The target is a cytoplasmic protein from Gammaproteobacteria.

Target sequence: MAWELESLSKCLSSNANWNVSIDGDCLSITDEDGLDAYVAISGDQILVETLLFATDTVTDVAALNEQILRTHQFVPLTTVAITAIEGQSYYMAFGALSARSTEDSVLLEVETLFANVPVLLQAYAEYLN

Starting binder sequence: FEELLRRFEEMLKGADPADEPKAFIIEHMIYLAERADSFPDESIRRFIRTLGEAWLEYFERRQ

Folding the sequences together gives this model.
Amino acid sequence: MAWELESLSKCLSSNANWNVSIDGDCLSITDEDGLDAYVAISGDQILVETLLFATDTVTDVAALNEQILRTHQFVPLTTVAITAIEGQSYYMAFGALSARSTEDSVLLEVETLFANVPVLLQAYAEYLN
Amino acid sequence: FEELLRRFEEMLKGADPADEPKAFIIEHMIYLAERADSFPDESIRRFIRTLGEAWLEYFERRQ
């Protein structure tokens, strides 16, 4: 199955709890709690992302980075990365799927990413101010 | 870890089989809790415990 932005939007809109819109070259999804996630097709991958917190809210960035590297394998279907937006660095919840993924896998990935956000905030809370 | 395992196993018994994301996450946490003693680093075991407590709180809040 080859995904395009419109077919991916239709797939993700099948979840009645999400508001899905096309935002340029990506999709914007807002869940029932008001969390925002972004989904993009990048070559052979579908990328799913949402921001967690700015790096400047972290007391010891090097320590948190090492903890993330040691522990992200235990987080189901989601990892944590750093991204830069307009000169500011943020930790983000991040997942990647093959563009050949089934509809069910895409839905599972996005739902799990949304669920992981509050859990990740709690799991790494000791590193935040 | 015995208490986390008990709570997740009980939660799985009550879970709607059609709620695949919830069942997937609970089964993942059961797997980790059963293997907790196989992780030699205490910081990893503590993270898994914290992760499990966070998931229990997440699901209980959304009942």
């Amino acid at each position: 199955m080859a995904w395009e932005l419109e077919s991916l939007s239709k797939c993700l809109s099948s979840n009645a709890n999400w508001n899905v819109s096309i935002d340029g070259d990506c999709l914007s999804i807002t869940d029932e709690d008001g969390l925002d996630a972004y989904v993009a097709i990048s070559g052979d991958q579908i990328l799913v992302e949402t921001l967690l917190f700015a790096t400047d809210t972290v007391t010891d960035v090097a320590a948190l980075n090492e903890q993330i590297l040691r522990t992200h394998q235990f987080v189901p279907l989601t990892t944590v990365a750093i991204t830069a937006i307009e000169g500011q660095s943020y930790y983000m919840a991040f997942g990647a799927l093959s563009a050949r993924s089934t509809e069910d896998s895409v839905l599972l990935e996005v739902e799990t990413l949304f669920a992981n956000v509050p859990v990740l905030l709690q799991a790494y809370a000791e590193y935040l101010n | 870890f015995e208490e986390l395992l008990r709570r997740f196993e009980e939660m799985l018994k009550g879970a709607d089989p059609a709620d695949e994301p919830k069942a997937f996450i609970i089964e993942h946490m059961i797997y980790l809790a059963e293997r907790a003693d196989s992780f030699p680093d205490e910081s990893i075991r503590r993270f898994i415990r914290t992760l499990g407590e966070a998931w229990l709180e997440y699901f209980e809040r959304r009942q």

All structures and outcomes here are computed predictions, not measurements, and real binding may differ.

## Mutant 1

The binder's Ile44 and Leu51, in helix 3, both rest against target Phe74. What do Ile44→Val and Leu51→Phe do together?

They are predicted to improve binding, and this mutant becomes the parent, the best design so far, on which further replacements are made. Val44 stays on Phe74, while Phe51 reaches target Val75, Pro76 and Val119, although binder Phe47 and Ile48 lose some packing. The ring probably fills this nonpolar patch better, but the pair does not separate the two effects.

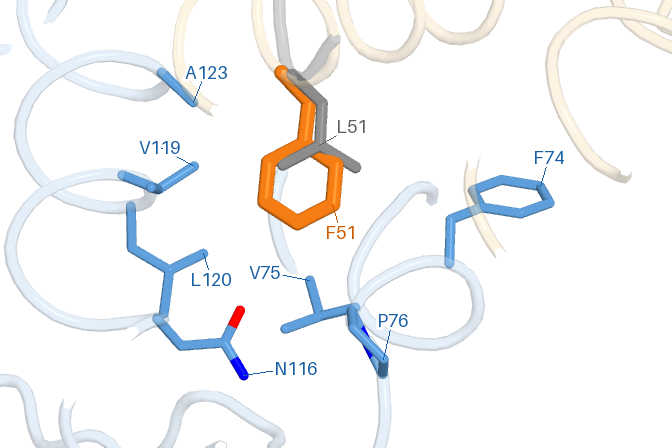
Leu51→Phe, with the old side chain gray, the new one orange and target residues, including Phe74, Val75, Pro76 and Val119, blue. The close-ups each come from a single predicted structure, whose polar contacts are dashed; the text follows the consensus of the predictions, so the two can differ.

## Mutant 2

In binder helix 2, Pro21 touches target Leu108 and Glu111. How does Pro21→Ala fare?

The replacement is predicted to be advantageous and is carried forward. Ala21 touches only Glu111, and binder Asp19 comes near that same like charge. These contacts do not explain the gain.

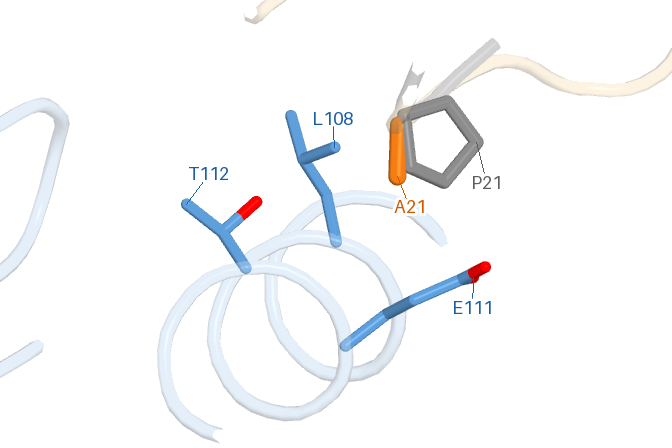
Pro21→Ala beside target Leu108, Glu111 and Thr112.

## Mutant 3

The parent's Ala21 lies against the acidic target Glu111. What follows from Ala21→Lys?

It is predicted to impair binding, so alanine stays. Lys21 touches target Leu108 and Glu111 without forming a salt bridge, and binder Ile25 loses target Thr112. Since proline also trails alanine, a small residue may let the helix settle best.

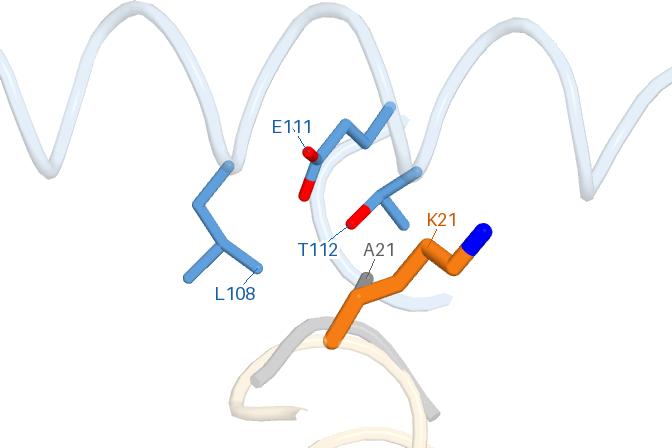
Ala21→Lys beside target Leu108, Glu111 and Thr112.

## Mutant 4

In binder helix 3, Ser43 grazes target Gln67 and Arg70, while Ala54 sits against target Val119 and Gln122. What happens with Ser43→His and Ala54→His?

The pair is predicted to be damaging and is dropped. His43 only brushes Gln67, His54 trades Val119 for target Ala123, and binder Glu57 loses its hydrogen bond to Gln122. Crowding at position 54 is plausible, though either replacement could be responsible.

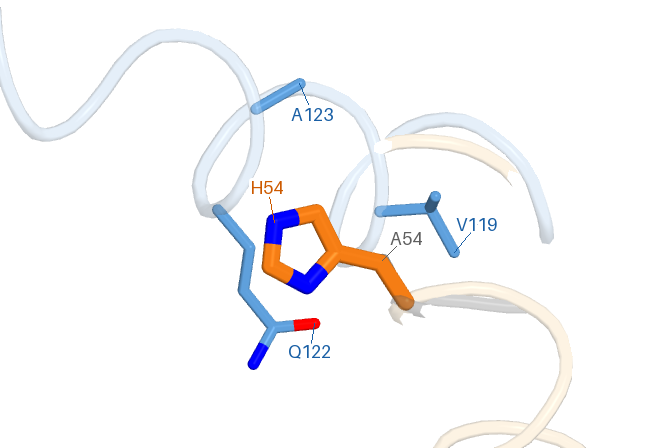
Ala54→His with target Val119, Gln122 and Ala123.

## Mutant 5

Binder Phe51 covers target Val75, Pro76 and Val119. What is the effect of Phe51→Ser?

It is predicted to impair binding severely, and the parent stands. Serine hardly reaches Val119, binder Tyr58 loses that residue, and binder Glu57 loses its hydrogen bond to target Gln122. A small polar side chain probably leaves the hydrophobic patch unfilled.

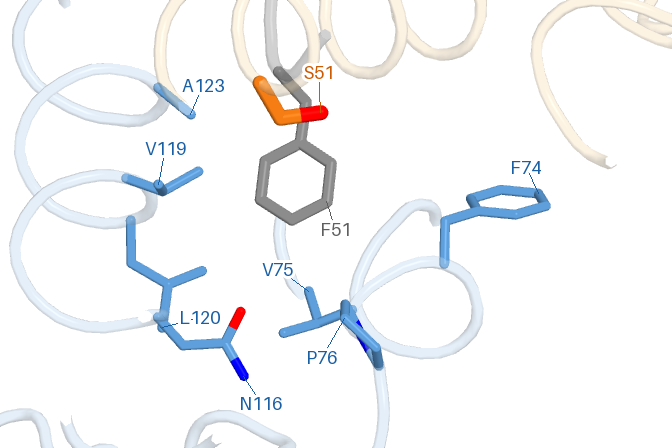
Phe51→Ser with target Val75, Pro76, Val119 and their neighbours.

## Mutant 6

A turn away from binder Phe51 and its patch, Phe47 meets target Thr71, Ala123 and Tyr124. How do Phe47→Ser and Phe51→Met compare with the parent?

They are predicted to be very damaging and are not kept. Ser47 hydrogen-bonds to target Gln67 and retains Thr71, but leaves Ala123 and Tyr124. Met51 touches target Val75, Val119 and Ala123, while binder Trp55 loses target Ala115 and Asn116. A hydrogen bond and a flexible chain seem poor substitutes for the rings.

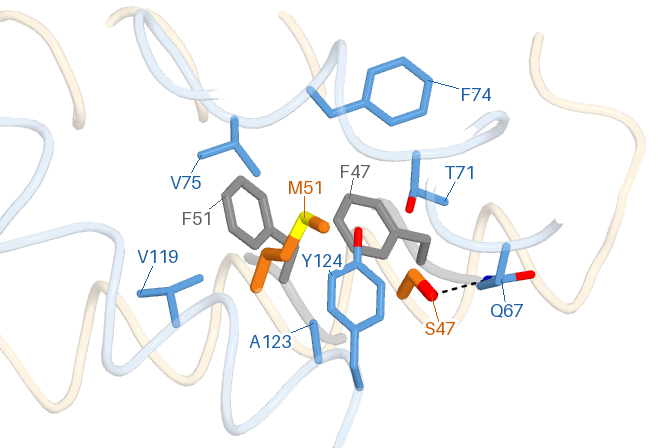
Phe47→Ser and Phe51→Met among target residues including Gln67, Thr71, Val119 and Tyr124.

## Mutant 7

Phe24, in binder helix 2, contacts target Pro76, Leu77 and Leu108, and binder Ala54 contacts target Val119 and Gln122. What comes of Phe24→Glu with Ala54→Val?

This mutant is predicted to impair binding greatly and is set aside. Val54 keeps alanine's partners, but Glu24 merely skims Leu108, and binder Ile25, Glu57 and Tyr58 lose contacts. A charge facing nonpolar residues is a likely cost, though added bulk at 54 may contribute.

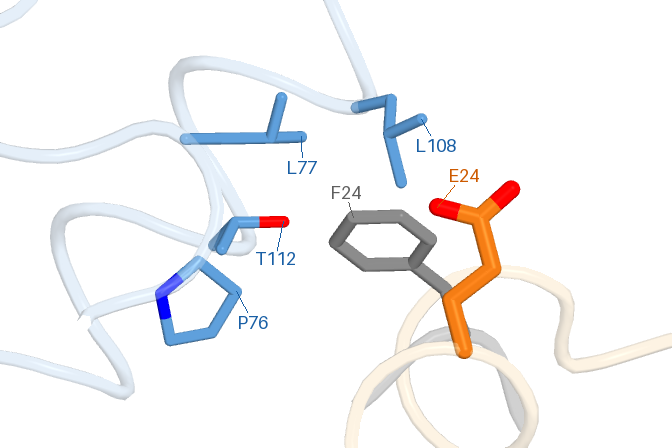
Phe24→Glu with target Pro76, Leu77, Leu108 and Thr112.

## Mutant 8

Binder Ala21 touches target Glu111, and binder Phe51 spans target Val75, Pro76 and Val119. What if Ala21→Pro and Phe51→Leu restore the starting residues?

The reversal is predicted to be highly damaging, so the parent is retained. Pro21 regains target Leu108 as binder Phe24 loses it, and Leu51 only grazes target Phe74 and Val119. Val44 is the sole remaining difference from the start, and seems unable to sustain the earlier gains alone.

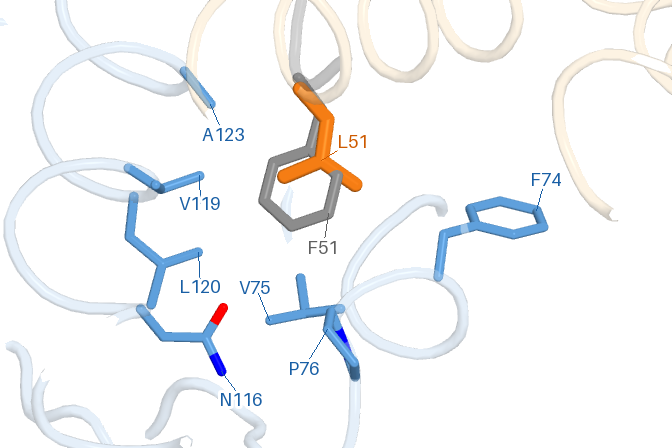
Phe51→Leu near target Phe74, Val75, Pro76 and Val119.

## Mutant 9

Binder Phe24 lies on target Pro76, Leu77 and Leu108. A turn along, binder His28 touches Pro76 and hydrogen-bonds to the backbone of target Phe74. What do Phe24→Leu and His28→Ser do?

Together they are predicted to improve binding, giving a new parent. Leu24 keeps Leu77 and Leu108, while Ser28 gives up the hydrogen bond and scarcely reaches Pro76. Binder Phe47 gains target Phe74, and binder Phe51 gains target Leu120. Smaller side chains on helix 2 may let helix 3 seat more closely, though neither replacement can be credited alone.

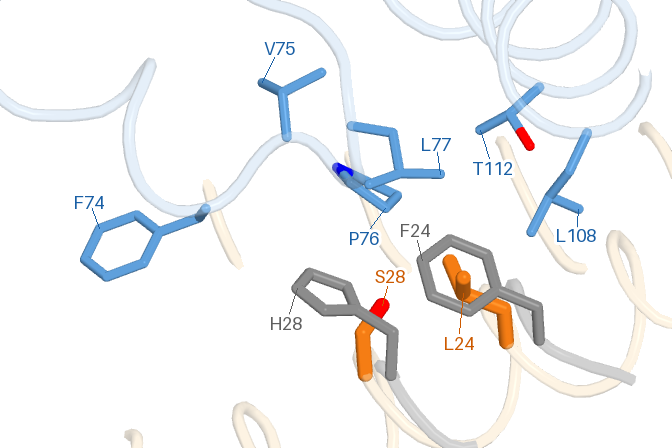
Phe24→Leu and His28→Ser near target Phe74, Pro76, Leu77 and Leu108.

## Mutant 10

From a binder loop, Phe39 leans on target Phe74. How does Phe39→Tyr fare?

It is predicted to be tolerated, with no clear gain, and the parent is unchanged. Tyr39 keeps the contact, and binder Ile48 also reaches Phe74. The ring seems to serve equally well with a hydroxyl attached.

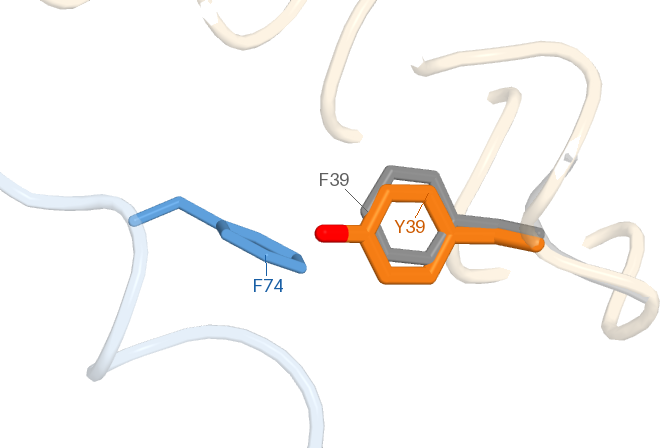
Phe39→Tyr beside target Phe74.

## Mutant 11

Trp55, in binder helix 3, lies across target Ala115, Asn116 and Val119. What does Trp55→Thr do?

The replacement is predicted to impair binding and is not adopted. Thr55 only brushes Val119. Binder Ile25 and Ser28 settle onto target Pro76, but apparently do not make up for the broad indole surface.

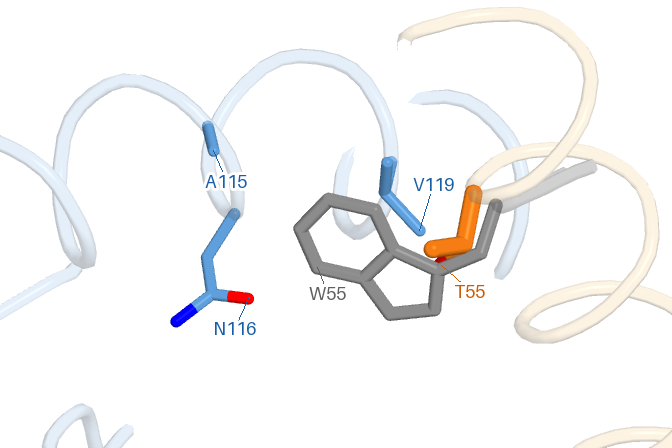
Trp55→Thr with target Ala115, Asn116 and Val119.

## Mutant 12

Gly14, in binder helix 1, has no stable target contact, whereas Trp55 covers target Ala115, Asn116 and Val119. What results from Gly14→Arg plus Trp55→Ile?

The combination is predicted to be severely damaging and is discarded. Arg14 finds no lasting partner, and Ile55 keeps only Val119. Hydrophobicity without tryptophan's reach seems insufficient, although an indirect effect of Arg14 cannot be excluded.

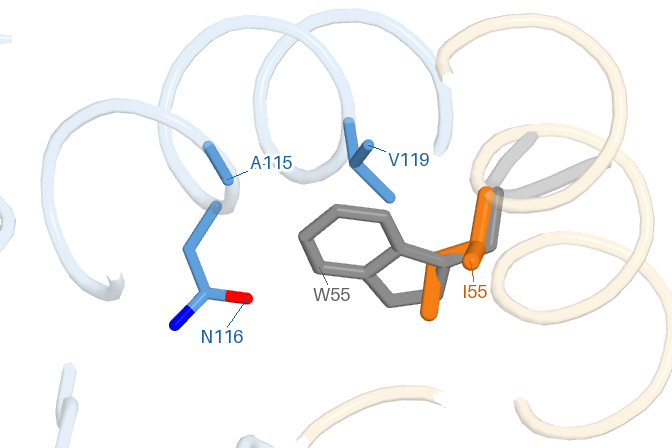
Trp55→Ile with target Ala115, Asn116 and Val119.

## Mutant 13

In this parent, Ser43 hydrogen-bonds to target Gln67 through both backbone and side chain. What happens when Ser43→Gly accompanies Trp55→Thr, at the site facing target Ala115, Asn116 and Val119?

The mutant is predicted to be damaging and is left behind. Gly43 keeps the backbone bond, Thr55 hardly meets Val119, and binder Phe51 loses target Pro76. The outcome resembles that of Trp55→Thr alone, suggesting that the serine side chain matters little here.

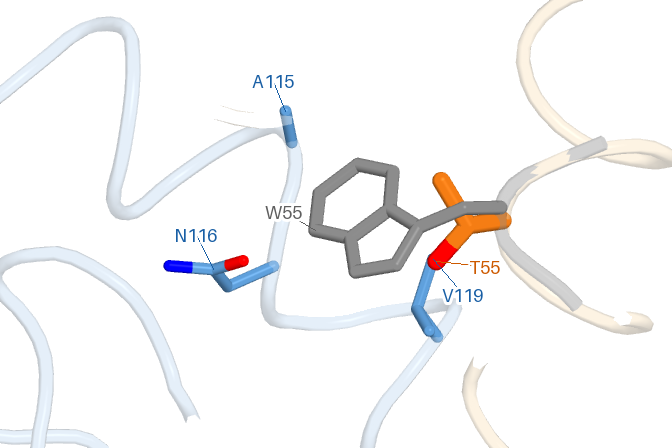
Trp55→Thr facing target Ala115, Asn116 and Val119.

## Mutant 14

Glu20, in binder helix 2, skims target Leu108, while binder Phe51 now contacts target Val75, Pro76, Val119, Leu120 and Ala123. How do Glu20→Pro and Phe51→Leu fare?

They are predicted to impair binding strongly, and neither is kept. Pro20 still skims Leu108, but Leu51 reaches only target Phe74 and Val119. Reduced packing at 51 is the likelier cause, in line with the other replacements there, though proline could also affect the backbone.

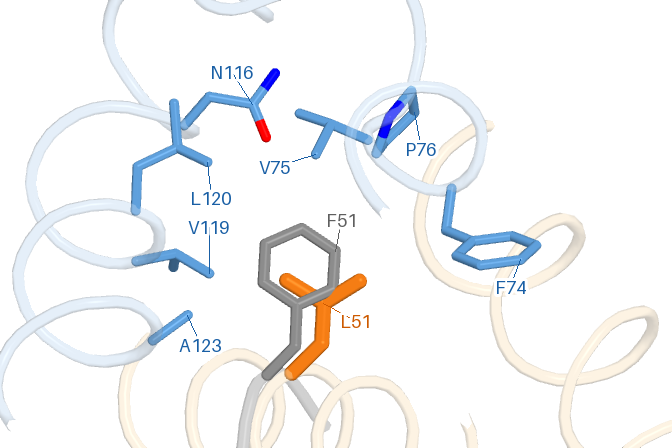
Phe51→Leu among target residues including Phe74, Val119, Leu120 and Ala123.

## Mutant 15

On binder helix 2, Ile25 meets target Thr112 and Leu32 meets target Phe74. What is expected of Ile25→Lys with Leu32→Glu?

This pair is predicted to be very damaging and is rejected. The mutant cannot be placed reliably on the target, so its contacts are unknown. Burying charges where nonpolar side chains sat is probably costly, but their separate effects are unresolved.

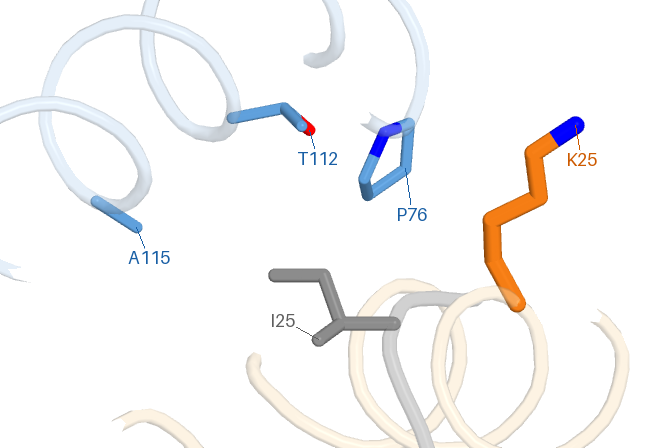
Ile25→Lys, with the mutant overlaid on the parent's position, near target Pro76, Thr112 and Ala115.

## Mutant 16

Binder Ser43 bonds to target Gln67, and binder Trp55 rests on target Ala115, Asn116 and Val119. What about Ser43→Gly with Trp55→Ile?

These replacements are predicted to impair binding greatly, leaving the parent in place. The backbone bond to Gln67 survives, but Ile55 holds only Val119. Both Ile55 mutants fare similarly despite different accompanying replacements, which points toward position 55.

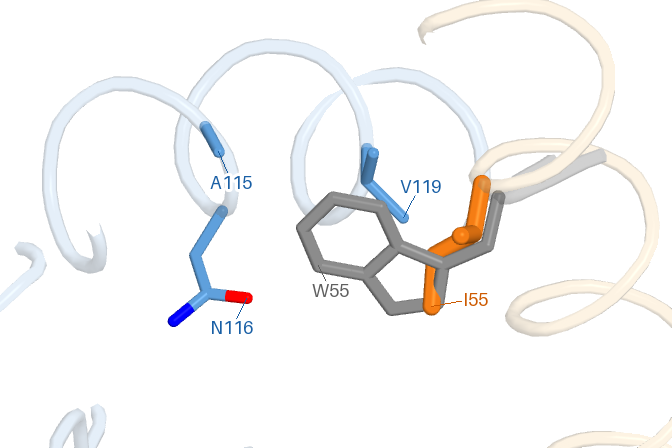
Trp55→Ile facing target Ala115, Asn116 and Val119.

## Mutant 17

Lys13, in binder helix 1, makes no persistent contact with the target. Does Lys13→Ala matter?

It is predicted to be tolerated, without a benefit that would change the parent. Ala13 has no stable contact either, and both residues suit a helix, which probably explains the neutral result.

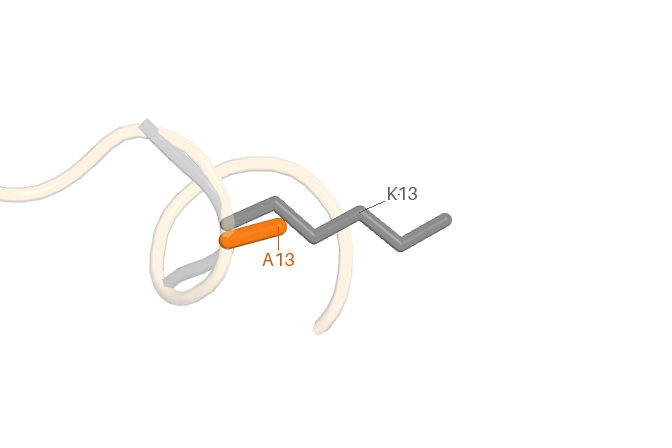
Lys13→Ala, with no target residue near enough to draw.

## Mutant 18

Gly52, in binder helix 3, has no regular target partner, while nearby Trp55 spans target Ala115, Asn116 and Val119. What do Gly52→Thr and Trp55→Thr do together?

The pair is predicted to be tolerated, about level with the parent, which stays. Thr55 again only grazes Val119, and Thr52 gains no stable contact. Because Trp55→Thr alone is predicted to be damaging, Thr52 appears to compensate. The contacts do not clearly show how, but replacing a flexible glycine may steady the helix.

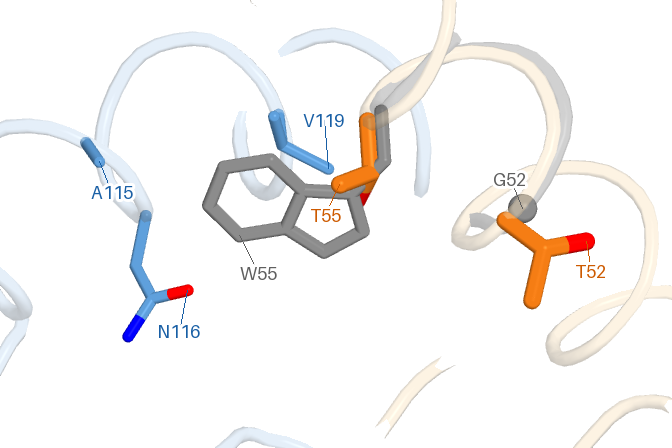
Gly52→Thr and Trp55→Thr with target Ala115, Asn116 and Val119.

## Mutant 19

With binder Ser43 on target Gln67 and binder Trp55 on target Ala115, Asn116 and Val119, what follows from Ser43→Gly and Trp55→Ser?

The mutant is predicted to be severely damaging and is not kept. Gly43 retains the backbone bond, but Ser55 scarcely reaches Val119. Binder Phe51 loses target Pro76, and binder Glu57 loses its bond to target Gln122. Serine fares worse than threonine in the same Gly43 background, perhaps because it offers even less nonpolar surface.

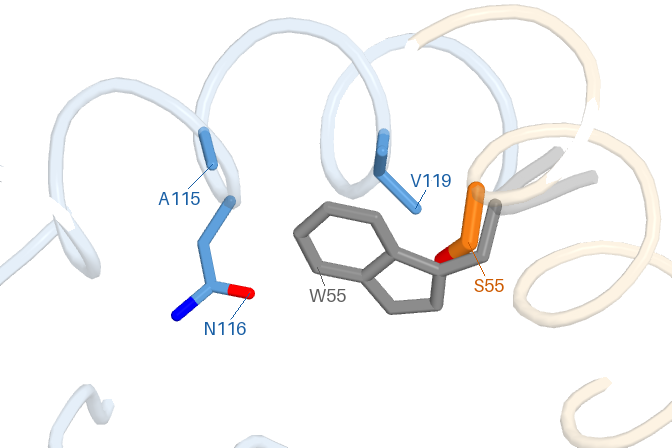
Trp55→Ser with target Ala115, Asn116 and Val119.

## What the predictions favor

The best design overall is mutant 9, which carries Pro21→Ala, Phe24→Leu, His28→Ser, Ile44→Val and Leu51→Phe. Together these are predicted to improve binding greatly over the start, and the interface is modelled with confidence.

Final binder sequence: FEELLRRFEEMLKGADPADEAKALIIESMIYLAERADSFPDESVRRFIRTFGEAWLEYFERRQ

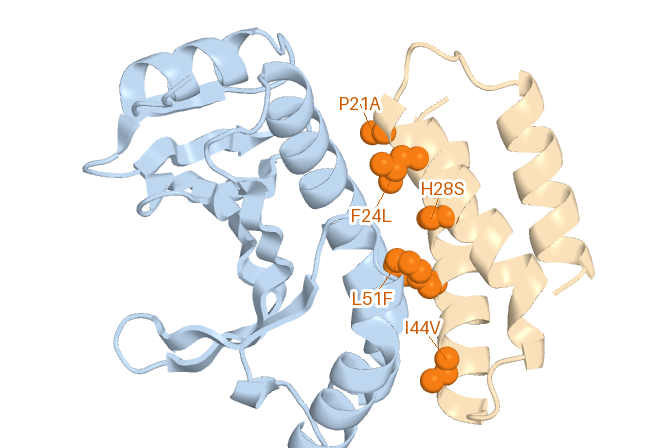
The final complex, with the target pale blue, the binder pale orange and side chains that differ from the start shown as orange spheres.

The predictions favor large aromatic side chains along binder helix 3. Phe51 fills the patch formed by target Val75, Pro76, Val119, Leu120 and Ala123, and binder Trp55 covers target Ala115, Asn116 and Val119. Binder Phe47, replaced only in a pair, bridges target Thr71, Phe74, Ala123 and Tyr124.

On binder helix 2, they favor a small Ala21, the compact pairing of Leu24 and Ser28, and nonpolar residues at 25 and 32. Either phenylalanine or tyrosine suits binder position 39, against target Phe74. Around this core, binder Asp41, Arg46 and Arg62 form modelled salt bridges with target Arg70, Glu126 and Asp33, respectively, though no mutant tests them.

The predictions argue against shrinking binder position 51, and against shrinking 55, where only threonine paired with Thr52 is tolerated. On the evidence of paired replacements, they also disfavor charges at 24, 25 and 32, and side chains bulkier than alanine at 54.